# Design review: a nanobody against UPF0145 protein PERMA_0324

The target is UPF0145 protein PERMA_0324 from Persephonella marina: MIITTTDFIEGKKIRDYKGVVSKEAVIGVNIIRDVFAKVRDIVGGRSAAYEKELTNARNQILEELKEEARNLGANAVIGINFSYEMYQSMLLVSVWGTAVVVE

The starting binder is a nanobody (VHH): QVQLVESGGGLVQPGGSLRLSCAASGFTFLSDILIIMGWFRQAPGQGLEAVAAILRQADLAYYADSVKGRFTISRDNSKNTLYLQMNSLRAEDTAVYYCAAVEINLLDSDGLEDYWGQGTLVTVSS

In silico complex, binder last:
Amino acid sequence: MIITTTDFIEGKKIRDYKGVVSKEAVIGVNIIRDVFAKVRDIVGGRSAAYEKELTNARNQILEELKEEARNLGANAVIGINFSYEMYQSMLLVSVWGTAVVVE
Amino acid sequence: QVQLVESGGGLVQPGGSLRLSCAASGFTFLSDILIIMGWFRQAPGQGLEAVAAILRQADLAYYADSVKGRFTISRDNSKNTLYLQMNSLRAEDTAVYYCAAVEINLLDSDGLEDYWGQGTLVTVSS
Repeated sequence: MIITTTDFIEGKKIRDYKGVVSKEAVIGVNIIRDVFAKVRDIVGGRSAAYEKELTNARNQILEELKEEARNLGANAVIGINFSYEMYQSMLLVSVWGTAVVVE
Repeated sequence: QVQLVESGGGLVQPGGSLRLSCAASGFTFLSDILIIMGWFRQAPGQGLEAVAAILRQADLAYYADSVKGRFTISRDNSKNTLYLQMNSLRAEDTAVYYCAAVEINLLDSDGLEDYWGQGTLVTVSS
């Protein structure tokens, strides 16, 4: 399933709008410490290994979003947006987008 | 290109205060890019130590145990500027302080970029 922040997918037509999908994850305060502290060990400016808790929460939230879109009969999610808020000394990450059928 | 420029370092007596600033430019602010900004320091003959960090998108901050209660990190997003207020300074706080930023792309599992300033010297001495 294609997910994108754009309002369309290049070379495809939107055939149907299935609705809004959204998911949330709560991430511990240690994310800042662990990601930031490891930056000193990064070589070449790109790293495959950011904090495990962040990676797990990201993967869970995105897979749940795609499953919600599939349950609506969509094959793509467009207009993906993230928001970040404090929640009881933790980070609340929300993702939402528009489930669509493209061809 | 992202650039970070520190200022506000200098010589200060023990128990004194100093405020560091980090002017940032060149960021592309997208909702799928999580940004952590903060400070590292390096004392003579030592490795880099993470001092404090804060998210751009939320008031969630981290402090090293050695500076908790004495240092306060803050930001002004309208000016793209990061601050470190250092109070009750001690000789062991003597170091070069580096502003650093991390961009984390939440849509790309390999999407982490880091940026560093040139450093500003803080000397705490009587």

The site spans helices, strands and loops. The target's helices present I32, V35, F36 and V39, along with R33, R40 and R58. Its strands present N81, F82, Y84, E85, M86 and L91, and a loop carries I42 through Y50. The nanobody meets this surface with all three CDRs and part of its framework.

All structures and changes in binding described here come from a computational model that scores predicted interfaces, and none is measured. Numbering is sequential along each chain and follows no antibody scheme. Target residues are marked as such, and all others belong to the binder. Each mutant is made from and compared with the reference, the best design so far.

## The interface rim and CDR2

The first mutant combines G38Q in CDR1, D59A in CDR2 and D108T in CDR3. The original residues only graze target F36, M86 and R58, respectively. It ranks far lower than the starting design, which remains the reference. The model cannot place it reliably, so there are no new contacts to interpret. Glutamine may need room that glycine does not, but the three replacements cannot be separated.

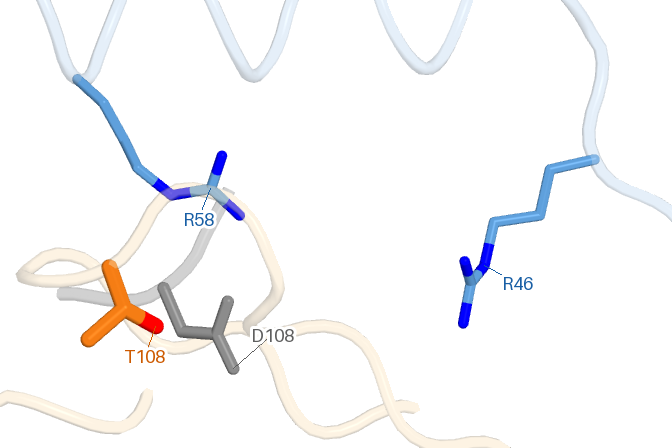
D108T beside target R46 and R58, with the old side chain in gray, the new one in orange and target residues in blue. Each close-up shows one of several predicted models, with close polar atoms joined by dashes; only those that persist from model to model count as bonds in the text.

L60V and D110Q come next. L60 lies against a hydrophobic patch of target V29, I32, M86 and L91, while D110 in CDR3 has no lasting partner. Predicted binding is about the same, and neither replacement is kept. Valine reaches only target V29 and M86, binder A58 loses target M86, and Q110 stays unengaged. Leucine's full reach appears dispensable here.

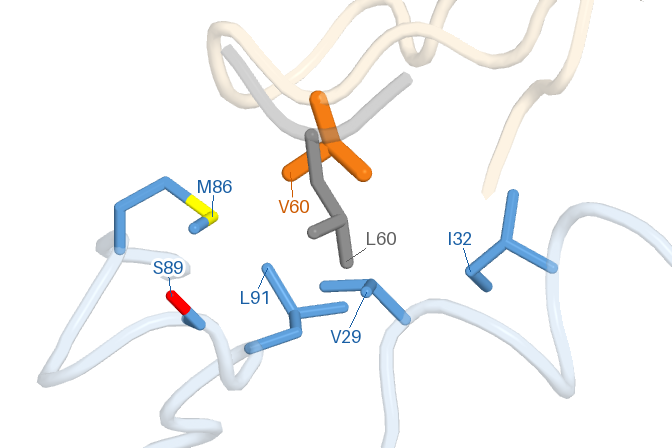
L60V among target V29, I32, M86, S89 and L91.

L60K alone puts a charged residue in place of the same leucine on that patch. The mutant ranks about level with the reference and is not carried forward. Lysine retains only target M86, and small gains and losses of contact appear elsewhere. Position 60 is probably exposed enough for the aliphatic part of lysine to touch the target while its charge stays in water.

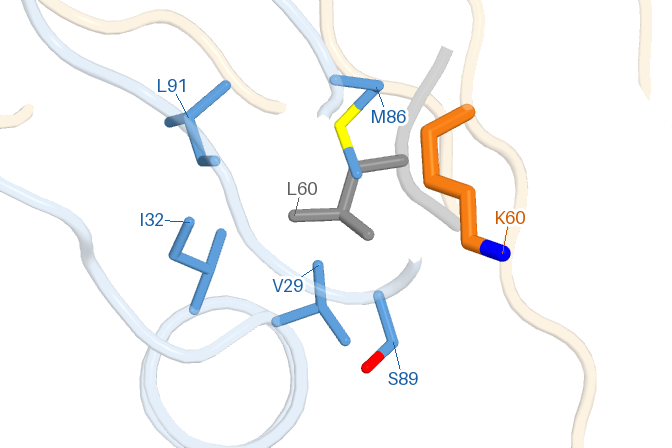
L60K with target V29, I32, M86, S89 and L91.

## The base of CDR3 and the target helix

D114G removes an acidic side chain that rests on target V39 near the end of CDR3. This mutant is a better predicted binder and becomes the reference. Glycine only brushes target I42 and G45, and binder A50 loses target A37, so added packing does not explain the gain. It may come from taking a carboxylate away from a nonpolar surface, or from freeing the backbone to settle beside the target loop.

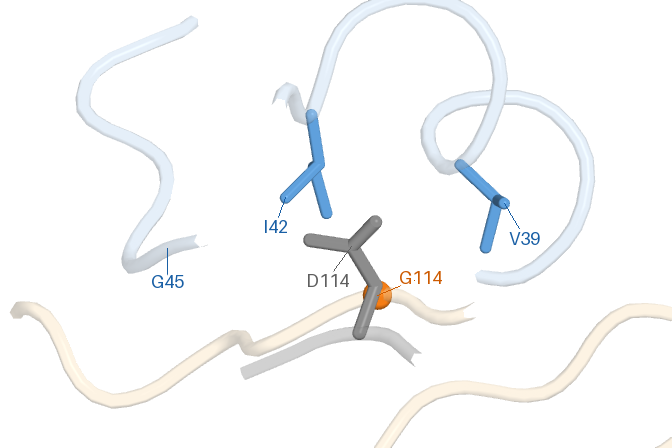
D114G near target V39, I42 and G45.

L60I is paired with G114W. In the reference, L60 touches target V29, I32, M86, M90 and L91, and G114 skims target I42 and G45. The pair is predicted to bind worse and is dropped. Isoleucine keeps leucine's partners and adds target S89. Tryptophan covers target V35, F36 and V39, with a backbone hydrogen bond to target G45. However, binder I36 loses target V35, binder F40 loses target R40, and S31 loses its hydrogen bond to the target F82 backbone. The new packing may come at the expense of better existing contacts.

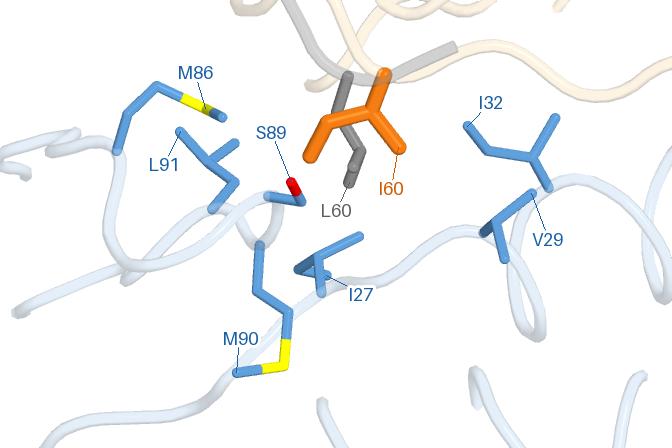
L60I surrounded by target V29, I32, M86, S89, M90 and L91.

G38Y, L55A and Y62F are made together. G38 lies just within reach of target F36, L55 contacts target I32 and L91, and Y62 leans on target R33. The result is a far poorer predicted binder, so the reference stands. Y38 meets target V35, F36 and V39, and F62 meets target V29, R33 and F36, but A55 has no steady partner. Binder I36 also loses target V35 and F36. Tyrosine plausibly displaces I36 from the helix while alanine leaves a gap, though neither effect is isolated.

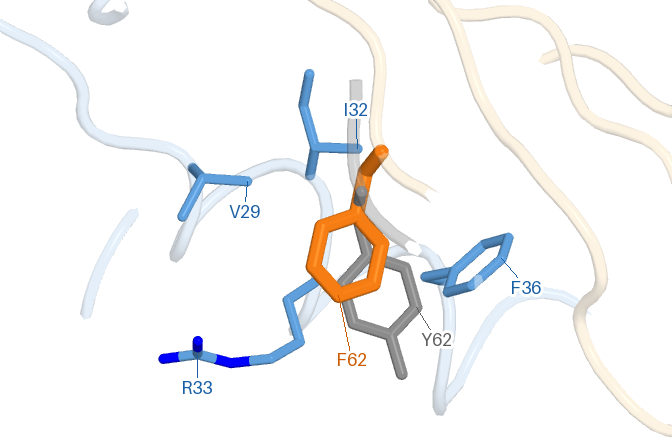
Y62F beside target V29, I32, R33 and F36.

## The target strands

S31W and I33Y put two aromatic residues into CDR1. S31 hydrogen-bonds to target N81 and the target F82 backbone, sits against that phenylalanine, and makes a backbone hydrogen bond to target Y84. I33 has only glancing contact with target Y84. The mutant ranks far lower and is discarded. W31 lies against target T5, N81 and F82 and keeps the backbone bond, but serine's other hydrogen bonds disappear, and Y33 remains marginal. Losing those polar contacts is a likely cost, since a large ring cannot reproduce the geometry of a small hydroxyl.

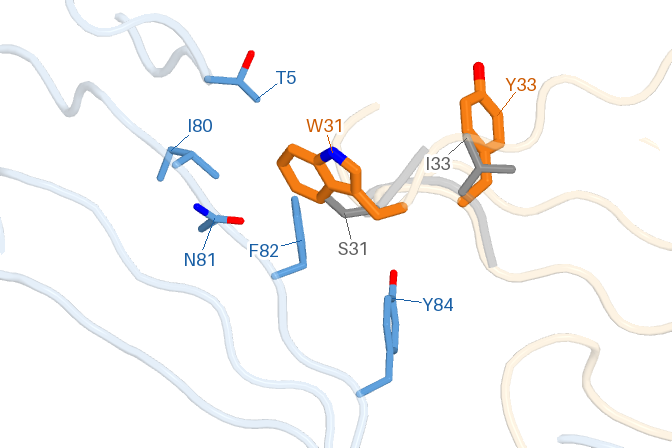
S31W and I33Y with target T5, N81, F82 and Y84.

The next mutant carries L60M, on the patch around target M86, and L106E, which replaces a CDR3 leucine resting on target F82 and Y84. It is predicted to bind far worse, and the reference is unchanged. Methionine keeps most of the patch and reaches target I27 and G28. Glutamate leaves the aromatic rings for target R58 and N59. Given the earlier tolerance at position 60, the loss of hydrophobic cover at 106 is the likelier cause, even with an arginine near the new charge.

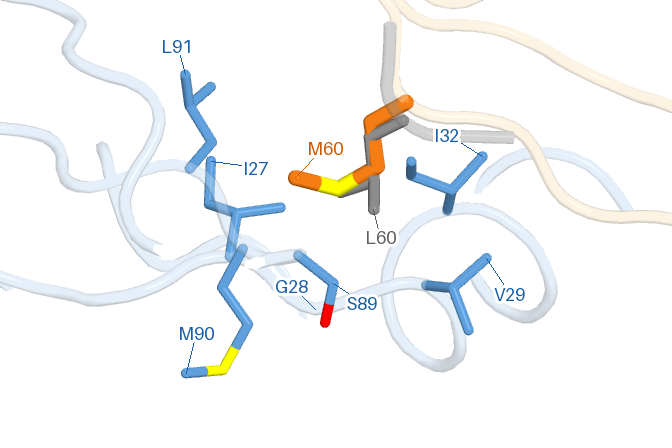
L60M near target I27, G28, V29, I32, M90 and L91.

L55V shortens the leucine touching target I32 and L91, while E113S replaces a glutamate at the fringe of target I42, G45 and R46. Together they rank higher, and both enter the reference. Valine keeps leucine's partners, and serine stays at the fringe. Nearby, L34 gains target L91 and A58 gains target E85. The shorter side chain may let its neighbours approach the strands, and removing a charge beside the loop may also help. This mutant does not separate the two.

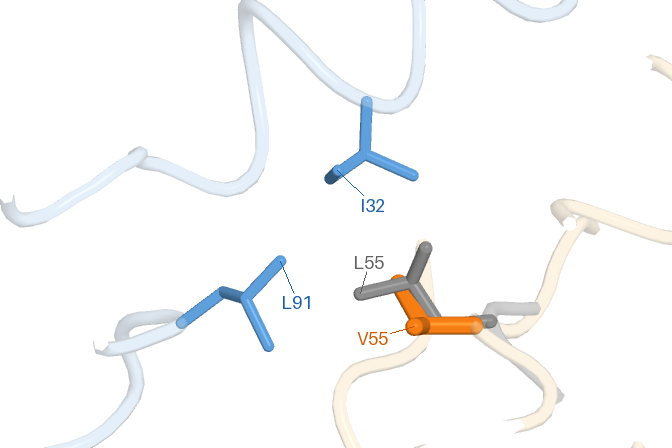
L55V with target I32 and L91.

## The CDR loops around the site

S109P replaces a CDR3 serine that lightly touches target A48, Y50 and R58. The ranking is essentially unchanged, so the reference keeps serine. Proline settles against target R58. The loop evidently accommodates a rigid residue, but the added contact brings no clear predicted benefit.

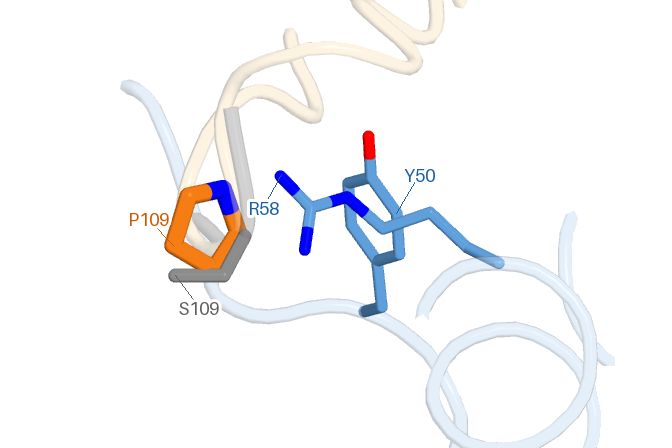
S109P beside target Y50 and R58.

A58R, L60M and D110N follow. Beforehand, A58 contacts target E85, L60 contacts target V29, M86, S89, M90 and L91, and D110 contacts target A48. This is a poorer predicted binder and is set aside. The new arginine forms a salt bridge with target E85, hydrogen-bonds to the target Y84 backbone and extends over target M86 and L91. M60 stays on its patch, and N110 makes a backbone hydrogen bond to target S47. These contacts look favorable and do not explain the decline. The cost of desolvating and ordering an arginine is one possibility.

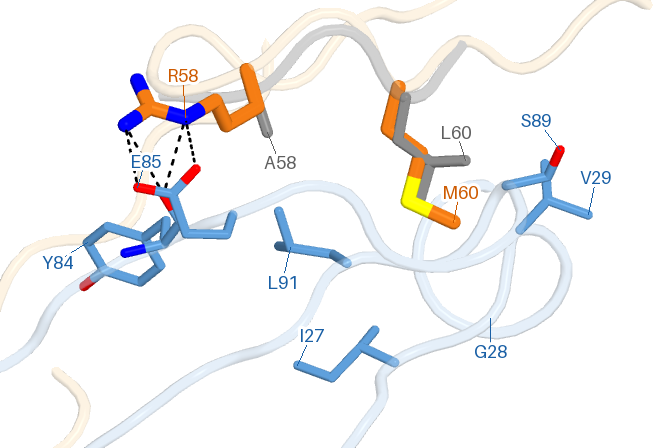
L60M and A58R with target V29, Y84, E85, S89 and L91.

I36W, D59W and Y62T span CDR1 and CDR2. I36 nestles against target I32, V35 and F36, D59 grazes target M86, and Y62 lies along target R33. The mutant ranks far lower and is not kept. No dependable complex is predicted, so any explanation is tentative. Tryptophan may be too large for the space at 36, and threonine too short to replace the ring at 62.

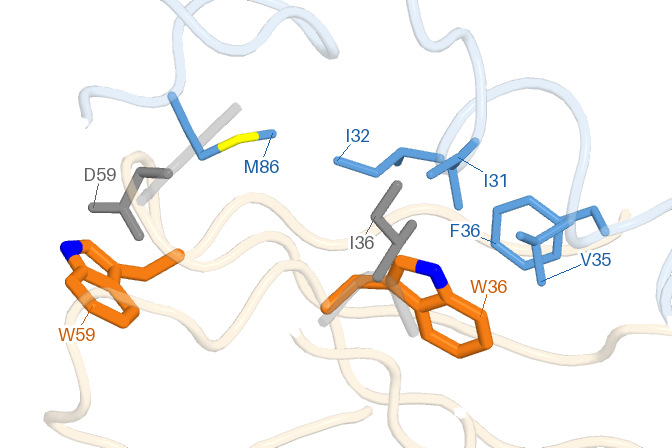
I36W and D59W with target I32, V35, F36 and M86.

S109P returns alongside D32E and D59G. D32 touches target F82, while D59 is only loosely in contact with target M86, as S109 is with target A48, Y50 and R58. The combination is predicted to bind better, and all three replacements carry forward. E32 and G59 keep their predecessors' contacts, and P109 again meets target R58. Elsewhere, A58 gains target Y84, Y115 gains target G45, and the L112 backbone hydrogen-bonds to that of target A48. Since proline alone makes little difference, the gain probably needs at least one of the other replacements, perhaps through a small adjustment of the loops.

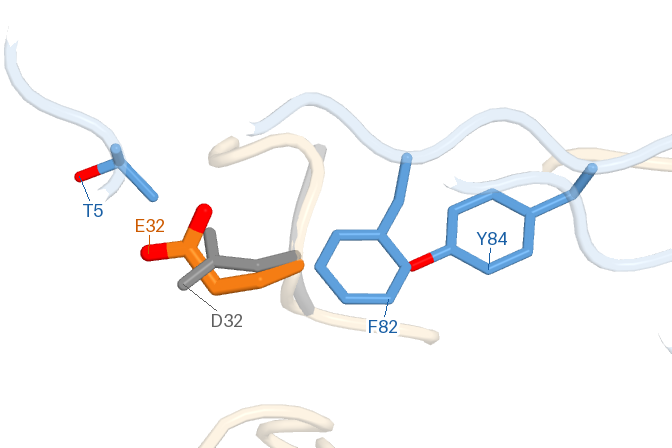
D32E near target T5, F82 and Y84.

## Contacts along the target's loop and strands

A58N is combined with G114Y. A58 now rests on target Y84 and E85, and G114 shares a backbone hydrogen bond with target G45. The mutant ranks lower, leaving the reference in place. Asparagine adds a hydrogen bond to the target E85 backbone, and tyrosine keeps glycine's bond while contacting target V39 and I42. Meanwhile, V102 loses target V39, I104 trades target V35 for target L54, and V55 loses target L91. As with tryptophan, a ring at 114 may compete with its neighbours, although neither is tested alone.

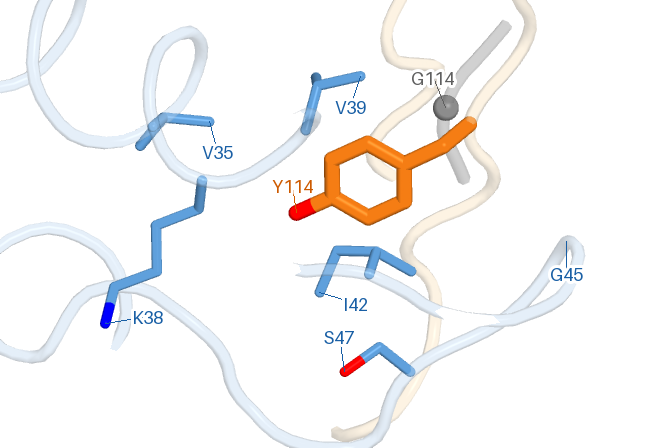
G114Y among target V35, K38, V39, I42 and G45.

S31M changes only the serine that hydrogen-bonds to target N81, F82 and Y84. It gives a poorer predicted binder, and serine stays. Methionine touches target N81 and retains the backbone bond to target Y84, but loses the other hydrogen bonds and the contact with target F82. L107 also loses its backbone bond to target R58. In line with the S31W mutant, this suggests that a small hydroxyl suits the strand better than a larger hydrophobic group.

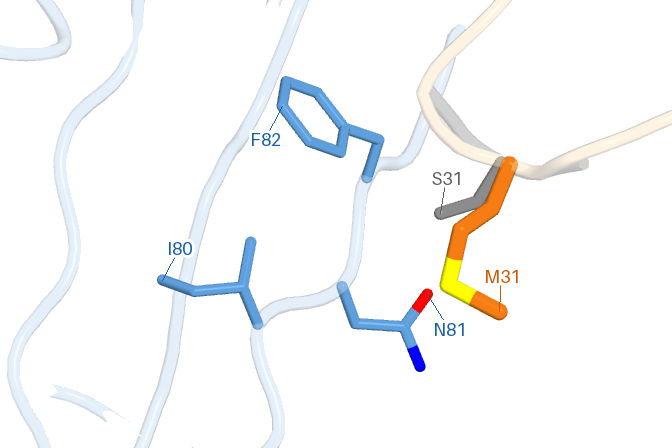
S31M beside target I80, N81 and F82.

G38T and A58P alter two small residues, the glycine that brushes target F36 and the alanine lying against target Y84 and E85. The mutant ranks far lower, and neither replacement is kept. The model finds no reliable arrangement of the complex, so contacts cannot explain the result. All three mutants that add a side chain at 38 fare much worse, which suggests there is little room beside target F36. Each carries other replacements, however, and here proline may also distort the CDR2 backbone.

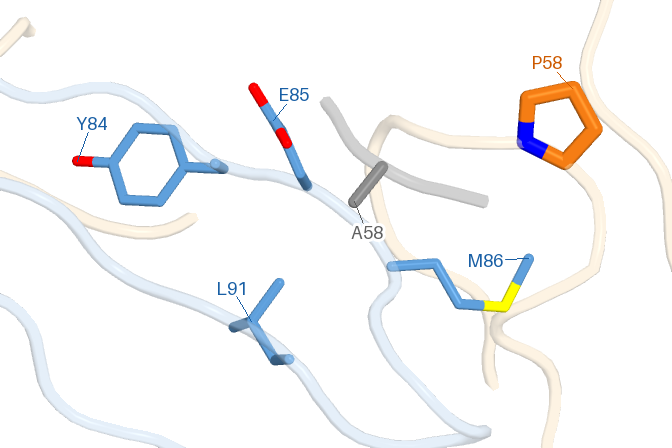
A58P laid onto the reference's pose, beside target Y84, E85, M86 and L91.

V55L restores the original leucine where valine contacts target I32 and L91. The reversion is predicted to bind worse, so valine is retained. Leucine has the same partners, and L60 gains target I32. However, L34 loses target L91, A58 loses target Y84, and L107 loses its backbone bond to target R58. This isolates a benefit of valine in the current background, probably because its compact shape lets the surrounding residues fit more closely.

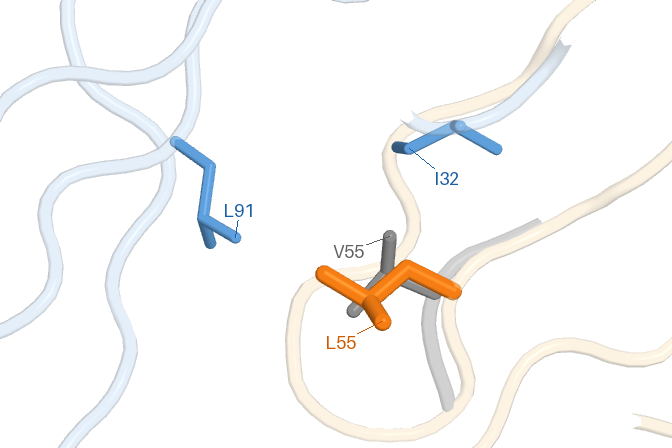
V55L beside target I32 and L91.

## The whole interface

The best design carries D32E, L55V, D59G, S109P, E113S and D114G. It ranks far higher than the starting nanobody, and its interface is predicted with confidence.

Its sequence is: QVQLVESGGGLVQPGGSLRLSCAASGFTFLSEILIIMGWFRQAPGQGLEAVAAIVRQAGLAYYADSVKGRFTISRDNSKNTLYLQMNSLRAEDTAVYYCAAVEINLLDPDGLSGYWGQGTLVTVSS

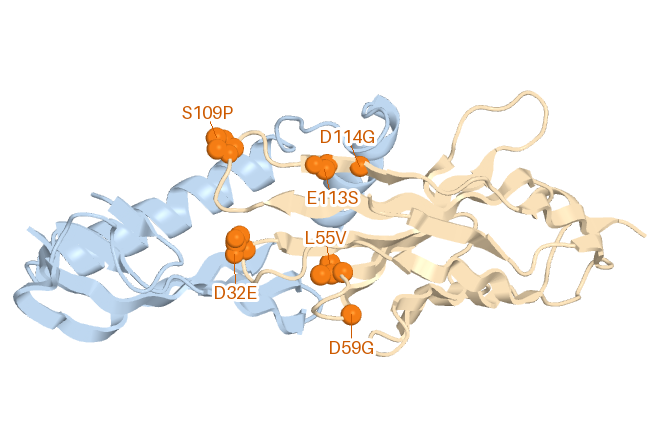
The final complex, with the target in pale blue, the binder in pale orange and the side chains that differ from the start as orange spheres.

The predictions favor a binder that covers the target's helix and strands with closely fitting hydrophobic side chains. Binder I36, F40, V102 and W116 together cover target I32, V35, F36 and V39, while L34, L106 and L107 cover target F82, Y84 and L91. Single replacements give the clearest preferences: serine at 31 to hydrogen-bond with the strand, valine over leucine at 55, and glycine over aspartate at 114. CDR3 residues 110 to 114 follow the target loop at G45 and A48, mostly through backbone hydrogen bonds. Position 60 is more forgiving and tolerates valine or lysine.

The evidence on what to avoid is less direct, since most of it comes from combined replacements. It argues against a side chain at 38, large hydrophobic residues at 31, 36 or 114, enlarging alanine at 58, and an acidic residue at 106. Extra contacts, even a salt bridge, do not by themselves improve predicted binding. The model favors compact residues that leave their neighbours' contacts intact.